Interviewer: The target is a PRD domain-containing protein from Carnobacteriaceae: MIIEKLNILEQGTIIDSETKEWVIRIREALKMYDECLGDTEMEVFLIHLAMADARRKQNDTSVQAMDDAFFKEVQEHEKYALSQQIYTELLSDKHFSEPEMTYIYLHLVNMLGGN

The starting minibinder is: MSLEEELRIRSRRMSRKEFIKELRKLAPDLRKTRPSSDVAEIVMELLDRLEDDDIGDAFYRAIQDDVIFMLNILVQN

A model of the two together, with the target as the first chain:
């Protein structure tokens, strides 16, 4: 269960409590956009989101920009428009770097398109 | 040099299959007690996803970045 994994990541000092609580709020909010999303479907995205937020807080810039060709495929995905809505409404306040943002979009389209 | 920098260098020097094997060696032995051992188990689950033959290059890179981040922190603890 994703909540248990987030607790483990917090106890292991990978993320702080603020990141854990934020990711839990995102988990709940995602059901407003796609009620079929369960913990299994969201797990990889939510773990990635926790890592992205932890890197943001540490000013870790190690994630490199996605190749333009790969991001073009993300933009052409049938779920890209919904992913933009989710990102804009739930995630944009964090001001993630462009490299982090492109991978968050990748995870969003994969989660929403994976059925 | 940090573990993160070292692992990124290693990732360029070997095949994906070899690199995942290197990461599996690091994860279970970094910390033998909780909570580090529980974190290592999450890392092992992510590594299972990297071994999927159908994984795309971008998604592979995204998961790999997360694994490297977690391992770097585990070593510091």
């Amino acid at each position: 269960m994703i909540i248990e994994k987030l607790n483990i990541l917090e106890q292991g000092t990978i993320i702080d409590s603020e990141t854990k609580e934020w990711v839990i709020r995102i988990r709940e909010a995602l059901k407003m956009y796609d009620e079929c999303l369960g913990d299994t479907e969201m797990e990889v995205f939510l773990i990635h989101l926790a890592m992205a937020d932890a890197r943001r807080k540490q000013n870790d810039t190690s994630v490199q920009a996605m190749d333009d060709a790969f991001f073009k495929e993300v933009q052409e995905h049938e779920k890209y428009a919904l992913s933009q809505q989710i990102y804009t409404e739930l995630l944009s306040d964090k001001h993630f770097s462009e490299p982090e943002m492109t991978y968050i979009y990748l995870h969003l389209v994969n989660m929403l398109g994976g059925n | 040099m940090s573990l993160e920098e070292e692992l990124r260098i290693r990732s360029r020097r070997m095949s994906r299959k070899e690199f995942i094997k290197e990461l599996r060696k690091l994860a279970p032995d970094l910390r033998k007690t909780r909570p580090s051992s529980d974190v290592a188990e999450i890392v092992m689950e992510l590594l299972d996803r990297l071994e999927d033959d159908d994984i795309g290059d971008a998604f592979y890179r995204a998961i790999q970045d997360d694994v490297i981040f977690m391992l770097n922190i585990l070593v510091q603890n």

Where do they meet?

Designer: Binder helix 3 lies against target K5, I8, L9 and I14. Helix 4 runs past target H48, M51, R55, Y103 and H107, while helix 1 reaches target S62. Every structure and binding verdict here comes from computation, not measurement.

Interviewer: The first step is P35N with V75A. Binder P35 rests on target Q11 and G12; V75 has no steady contact. Estimate the effect on binding.

Designer: It likely improves, so both swaps enter the working design. N35 hydrogen-bonds to the target's Q11 backbone, plausibly helping where proline has no donor. A75 stays off the interface.

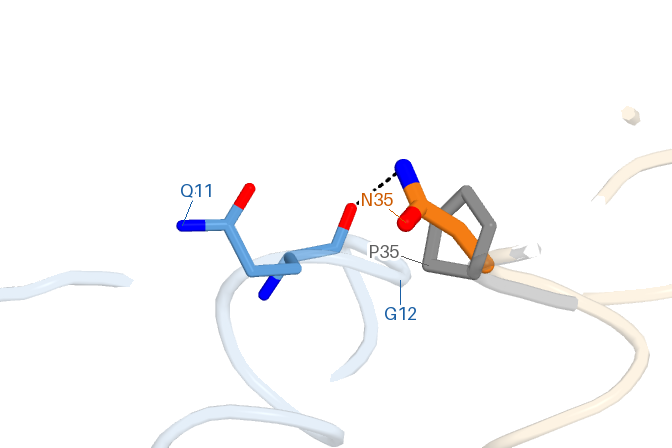
P35N beside target Q11 and G12, with the old side chain gray, the new one orange and target residues blue. These views use one predicted model apiece and draw its polar contacts as dashes; the text follows the consensus of the predictions, so the two can differ.

Interviewer: Should I expect a boost from E4Q, A62F and M70Y? The old residues touch target S62, Y103 and M51, respectively.

Designer: No, expect a steep decline. No reliable bound arrangement emerges, so crowding by the two new rings is only a guess.

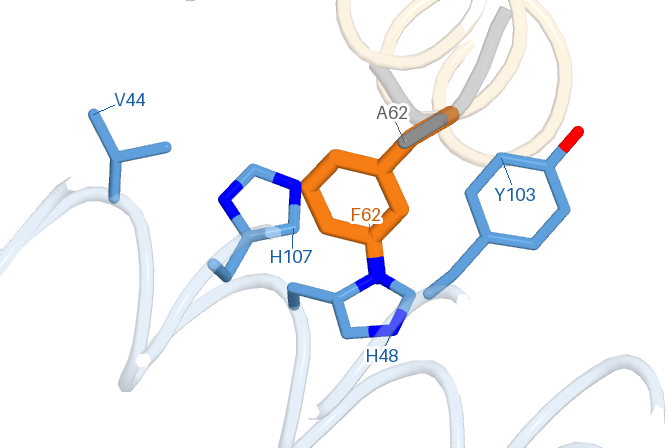
A62F with target V44, H48, Y103 and H107.

Interviewer: Is binding impaired by R10M, F59M and A62S? R10 has no steady contact, F59 lies against target L106, H107 and N110, and A62 against target Y103.

Designer: Not at all; predicted binding is enhanced, and all three stay. M59 keeps those neighbors, while binder S62 adds hydrogen bonds to target H48 and H107. Its small hydroxyl may suit that histidine pair, though binder R49 also gains a salt bridge to target E43.

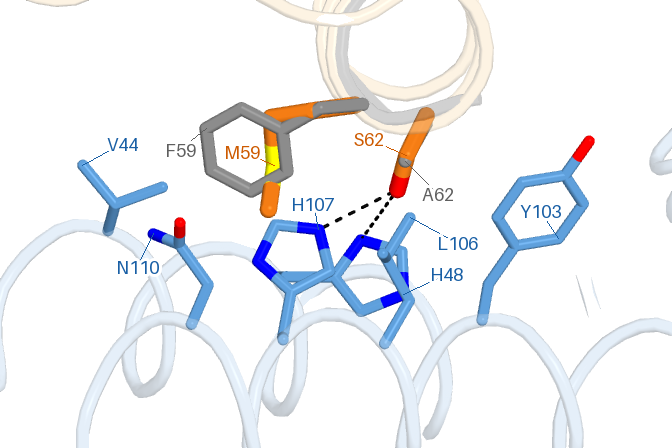
F59M and A62S with target H48, Y103, L106 and H107.

Interviewer: Do V39P, R61I and D66Q improve on the working design? V39 contacts target I8 and I14, R61 grazes target Q64 and Y103, and D66 bonds to target H48 and R55.

Designer: No, the prediction is far worse. I61 settles against target Y103, but neutral Q66 loses the R55 salt bridge, P39 loses I14, and binder N35 lets go. Proline may also distort helix 3.

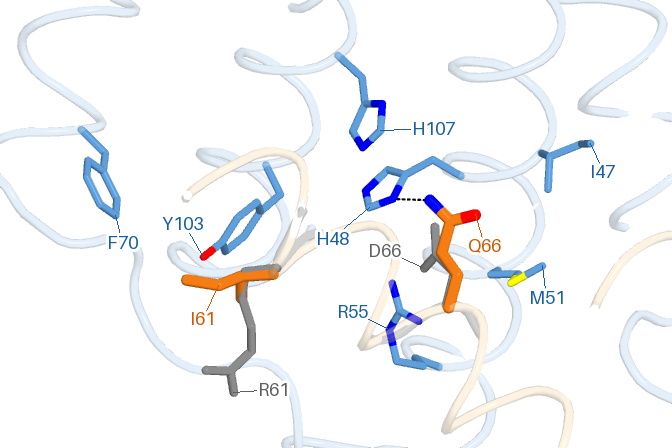
D66Q and R61I with target H48, M51, R55 and Y103.

Interviewer: Estimate the effect of R49L and I73K. R49 pairs with target E43 and touches V44; I73 meets target I14.

Designer: Binding likely holds, and neither is adopted. L49 gives up the salt bridge, suggesting it is dispensable. K73 still meets target I14, probably through its hydrocarbon stem.

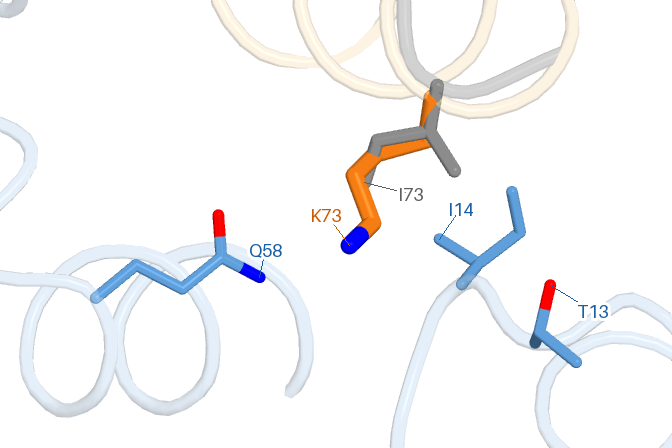
I73K with target T13, I14 and Q58.

Interviewer: Should I expect a boost from D38F and R49Q? D38 leans on target I8, and R49 on target E43 and V44.

Designer: No, expect little change; the working design stands. Q49 only brushes target V44, and F38 finds no partner beyond target I8.

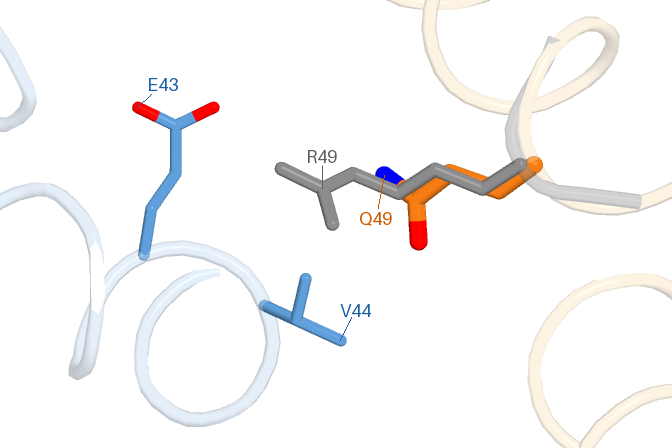
R49Q with target E43 and V44.

Interviewer: Is binding impaired by V39L, I73K and N77Y? V39 sits on target I8 and I14, I73 on I14, and N77 hydrogen-bonds to target T13.

Designer: Yes, severely in the model. L39 trades target I14 for L9, and both Y77 and binder N35 lose their hydrogen bonds. K73 keeps its contact and was tolerated earlier, so the other swaps are likelier causes.

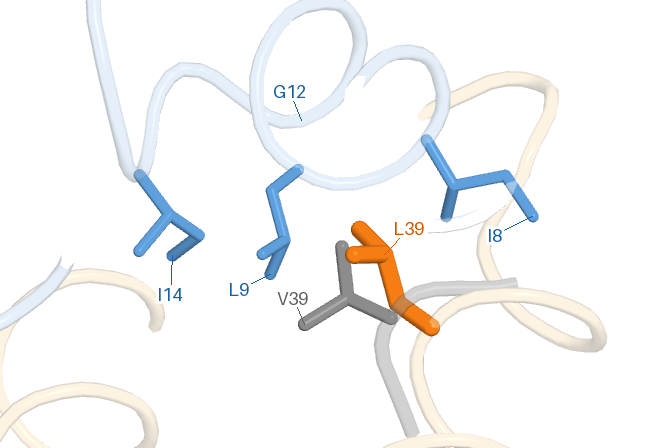
V39L with target I8, L9, G12 and I14.

Interviewer: Are R8E, A58L and S62E predicted to be an improvement? R8 skims target S62, A58 meets target F70 and L106, and binder S62 bonds to both histidines.

Designer: No, a large setback. E8 loses contact, while L58 and E62 keep their partners. Binder D57 and D65 lose target F70 and V63, so the added bulk may displace helix 4.

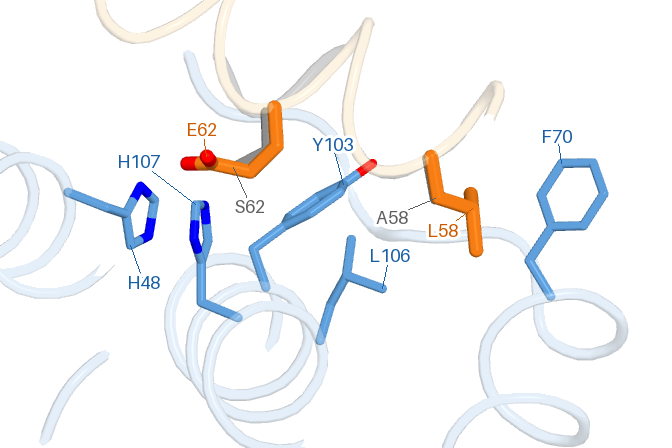
S62E and A58L with target H48, F70, L106 and H107.

Interviewer: Estimate the effect of R8N, V39Y and S62A. The old residues reach target S62, the I8 and I14 patch, and the histidine pair, respectively.

Designer: They likely impair binding. N8 has no steady contact, A62 cannot bond to the histidines, and Y39 exchanges target I14 for G12 as binder N35 detaches. The missing hydrogen bonds could explain it.

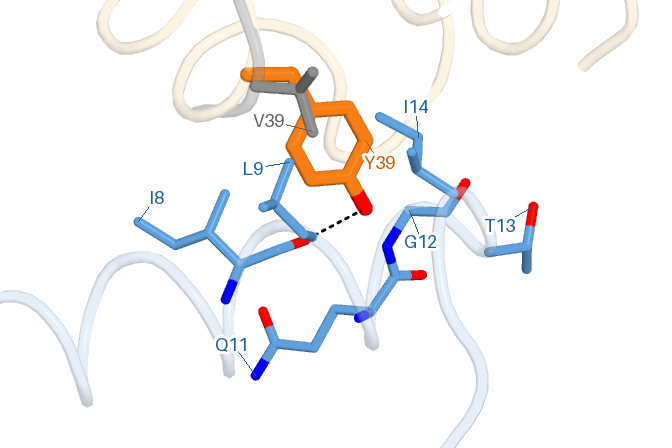
V39Y with target I8, Q11, G12 and I14.

Interviewer: Should I expect a boost from R8Y, R61N and N77Q? R8 grazes target S62, R61 grazes target Q64 and Y103, and N77 bonds to target T13.

Designer: Yes, a boost is likely, and all three join the working design. Y8 rests on target S62, while N61 remains peripheral. The longer Q77 bonds to both target T13 and the G12 backbone. Better contact at both edges may contribute.

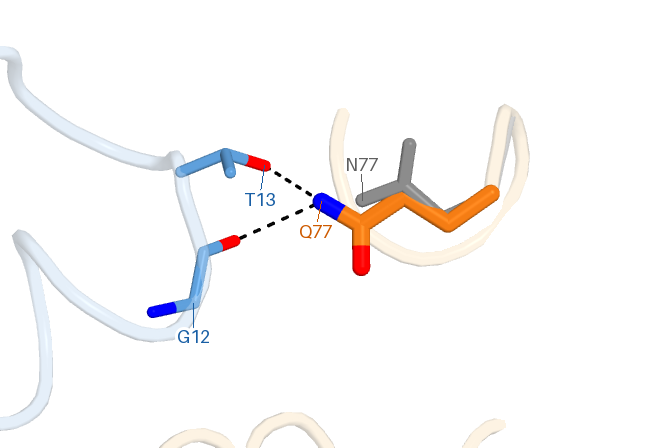
N77Q with target G12 and T13.

Interviewer: Is binding impaired by E4A, N35K and A58P? E4 bonds to target S62 near the like-charged D60, N35 bonds to target Q11, and A58 touches target F70 and L106.

Designer: No, it's predicted to be preserved, though nothing is kept. Both hydrogen bonds vanish, so neither seems essential; relief from repulsion may compensate. Compact P58 retains its neighbors.

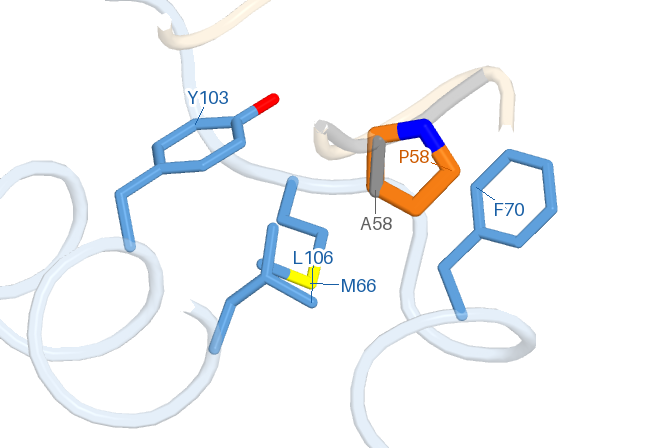
A58P with target M66, F70, Y103 and L106.

Interviewer: Do E4M and L74F improve on the working design? E4 bonds to target S62, and L74 brushes target I14.

Designer: No, the model puts them behind. M4 touches target S62 without bonding, F74 has no steady contact, and binder S62 fits less closely against target H107. Since losing E4 was tolerated before, the cause is unclear.

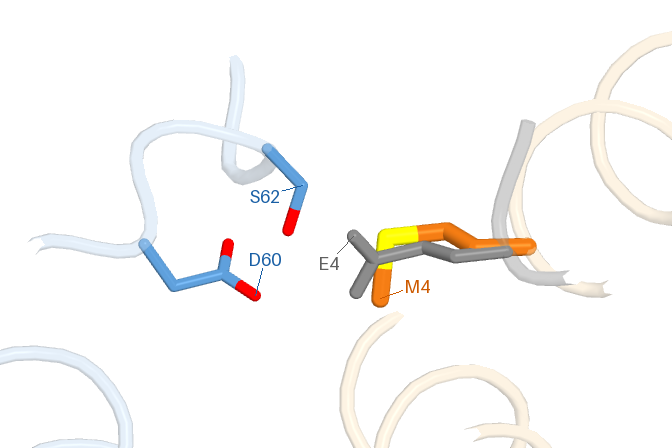
E4M with target D60 and S62.

Interviewer: Estimate the effect of I63V, D66S and L74A. I63 contacts target V44, D66 holds target H48, M51 and R55, and L74 grazes target I14.

Designer: They likely impair binding badly. V63 and A74 lose those partners. S66 hydrogen-bonds to target R55 but loses H48 and the salt bridge, again suggesting that the charge matters.

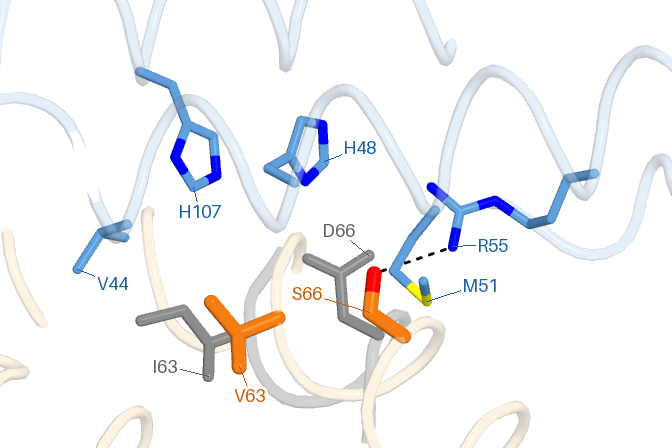
D66S and I63V with target V44, H48, M51 and R55.

Interviewer: Should I expect a boost from I9E, R34P and R49K? Only R49 has steady contacts, with target E43 and V44.

Designer: No, expect much the same; none is retained. E9 and P34 stay off the interface, and K49 keeps only target V44. That salt bridge again looks optional.

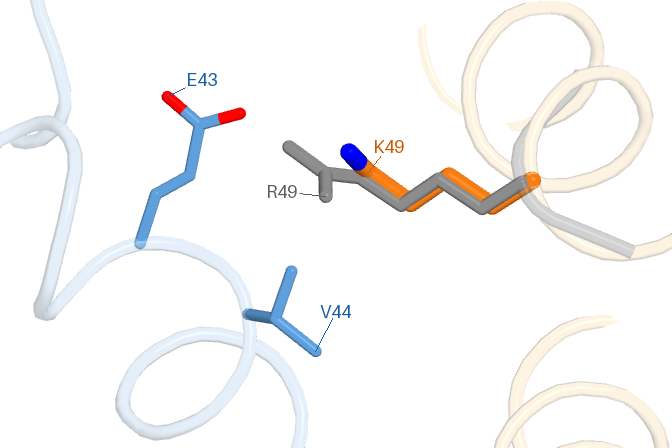
R49K with target E43 and V44.

Interviewer: Is binding impaired by V39L, E45D and D65M? V39 meets target I8 and I14, E45 pairs with target K5, and D65 touches target V63.

Designer: Yes, predicted binding falls sharply. D45 keeps its salt bridge and M65 adds target Y103, but L39 again loses I14 while binder N35 detaches. Leucine may be too long here.

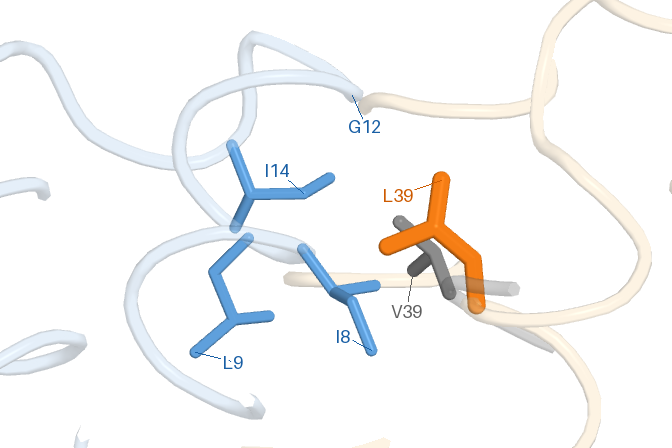
V39L with target I8, L9, G12 and I14.

Interviewer: Are Y8K, L26V and R49I predicted to be an improvement? Y8 rests on target S62, L26 has no steady contact, and R49 meets target E43 and V44.

Designer: No, roughly equal, so they are left out. K8 bonds to the target's S62 backbone, perhaps replacing the ring's contribution. V26 stays away, and I49 skims target V44.

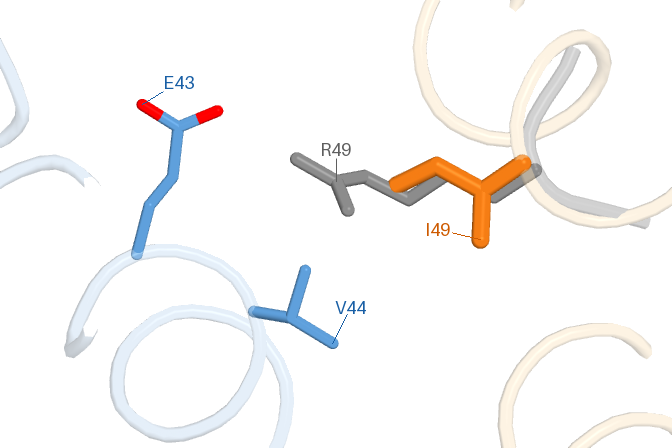
R49I with target E43 and V44.

Interviewer: Estimate the effect of M59K, I73T and L74K. M59 lies against target L106, H107 and N110; the other two touch target I14.

Designer: They likely impair binding. T73 keeps its contact and K74 bonds to the target's G12 backbone, which binder Q77 releases. K59 only grazes its neighbors, perhaps because charge suits that partly hydrophobic patch poorly.

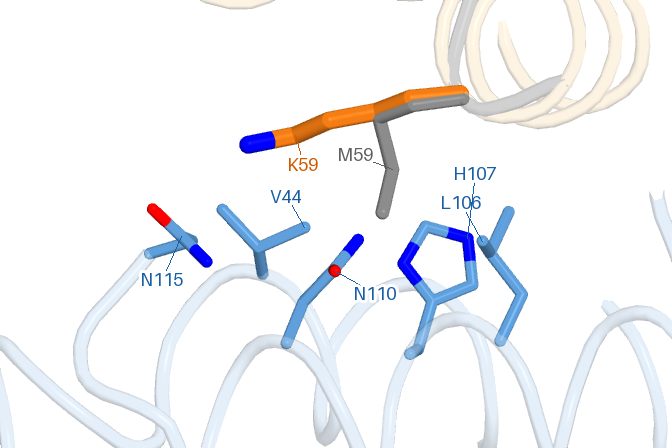
M59K with target V44, L106, H107 and N110.

Interviewer: Which design comes out best?

Designer: The one carrying R8Y, R10M, P35N, F59M, R61N, A62S, V75A and N77Q. It has a confidently modelled interface and is predicted to bind far better than the start: MSLEEELYIMSRRMSRKEFIKELRKLAPDLRKTRNSSDVAEIVMELLDRLEDDDIGDAMYNSIQDDVIFMLNILAQQ

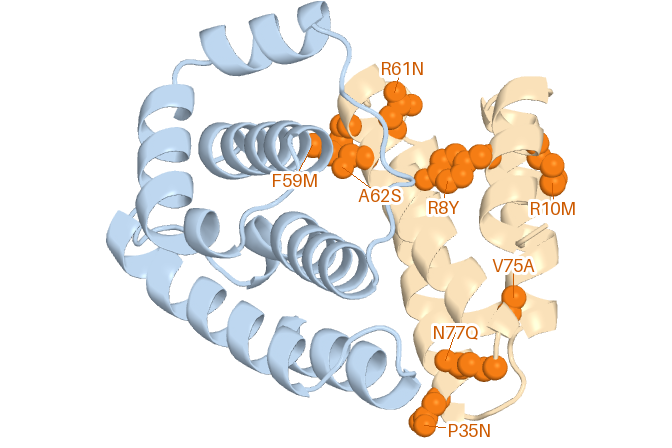
The final complex, with the target pale blue, the binder pale orange and changed side chains as orange spheres.

Interviewer: What does this target want?

Designer: Swaps came in groups, so single-position lessons are inferences. The predictions favor serine at binder 62 for target H48 and H107, aspartate at 66 for target H48 and R55, and methionine at 59 against target L106. They favor valine at 39 for target I8 and I14, and glutamine at 77 for target G12 and T13. Binder I42 and F69, never varied, supply further hydrophobic contact.

Position 49 tolerates varied side chains, while 8, 35 and 73 allow some latitude. The predictions argue against proline or larger residues at 39, bulk at 62, lysine at 59, and removing the negative charge at 66.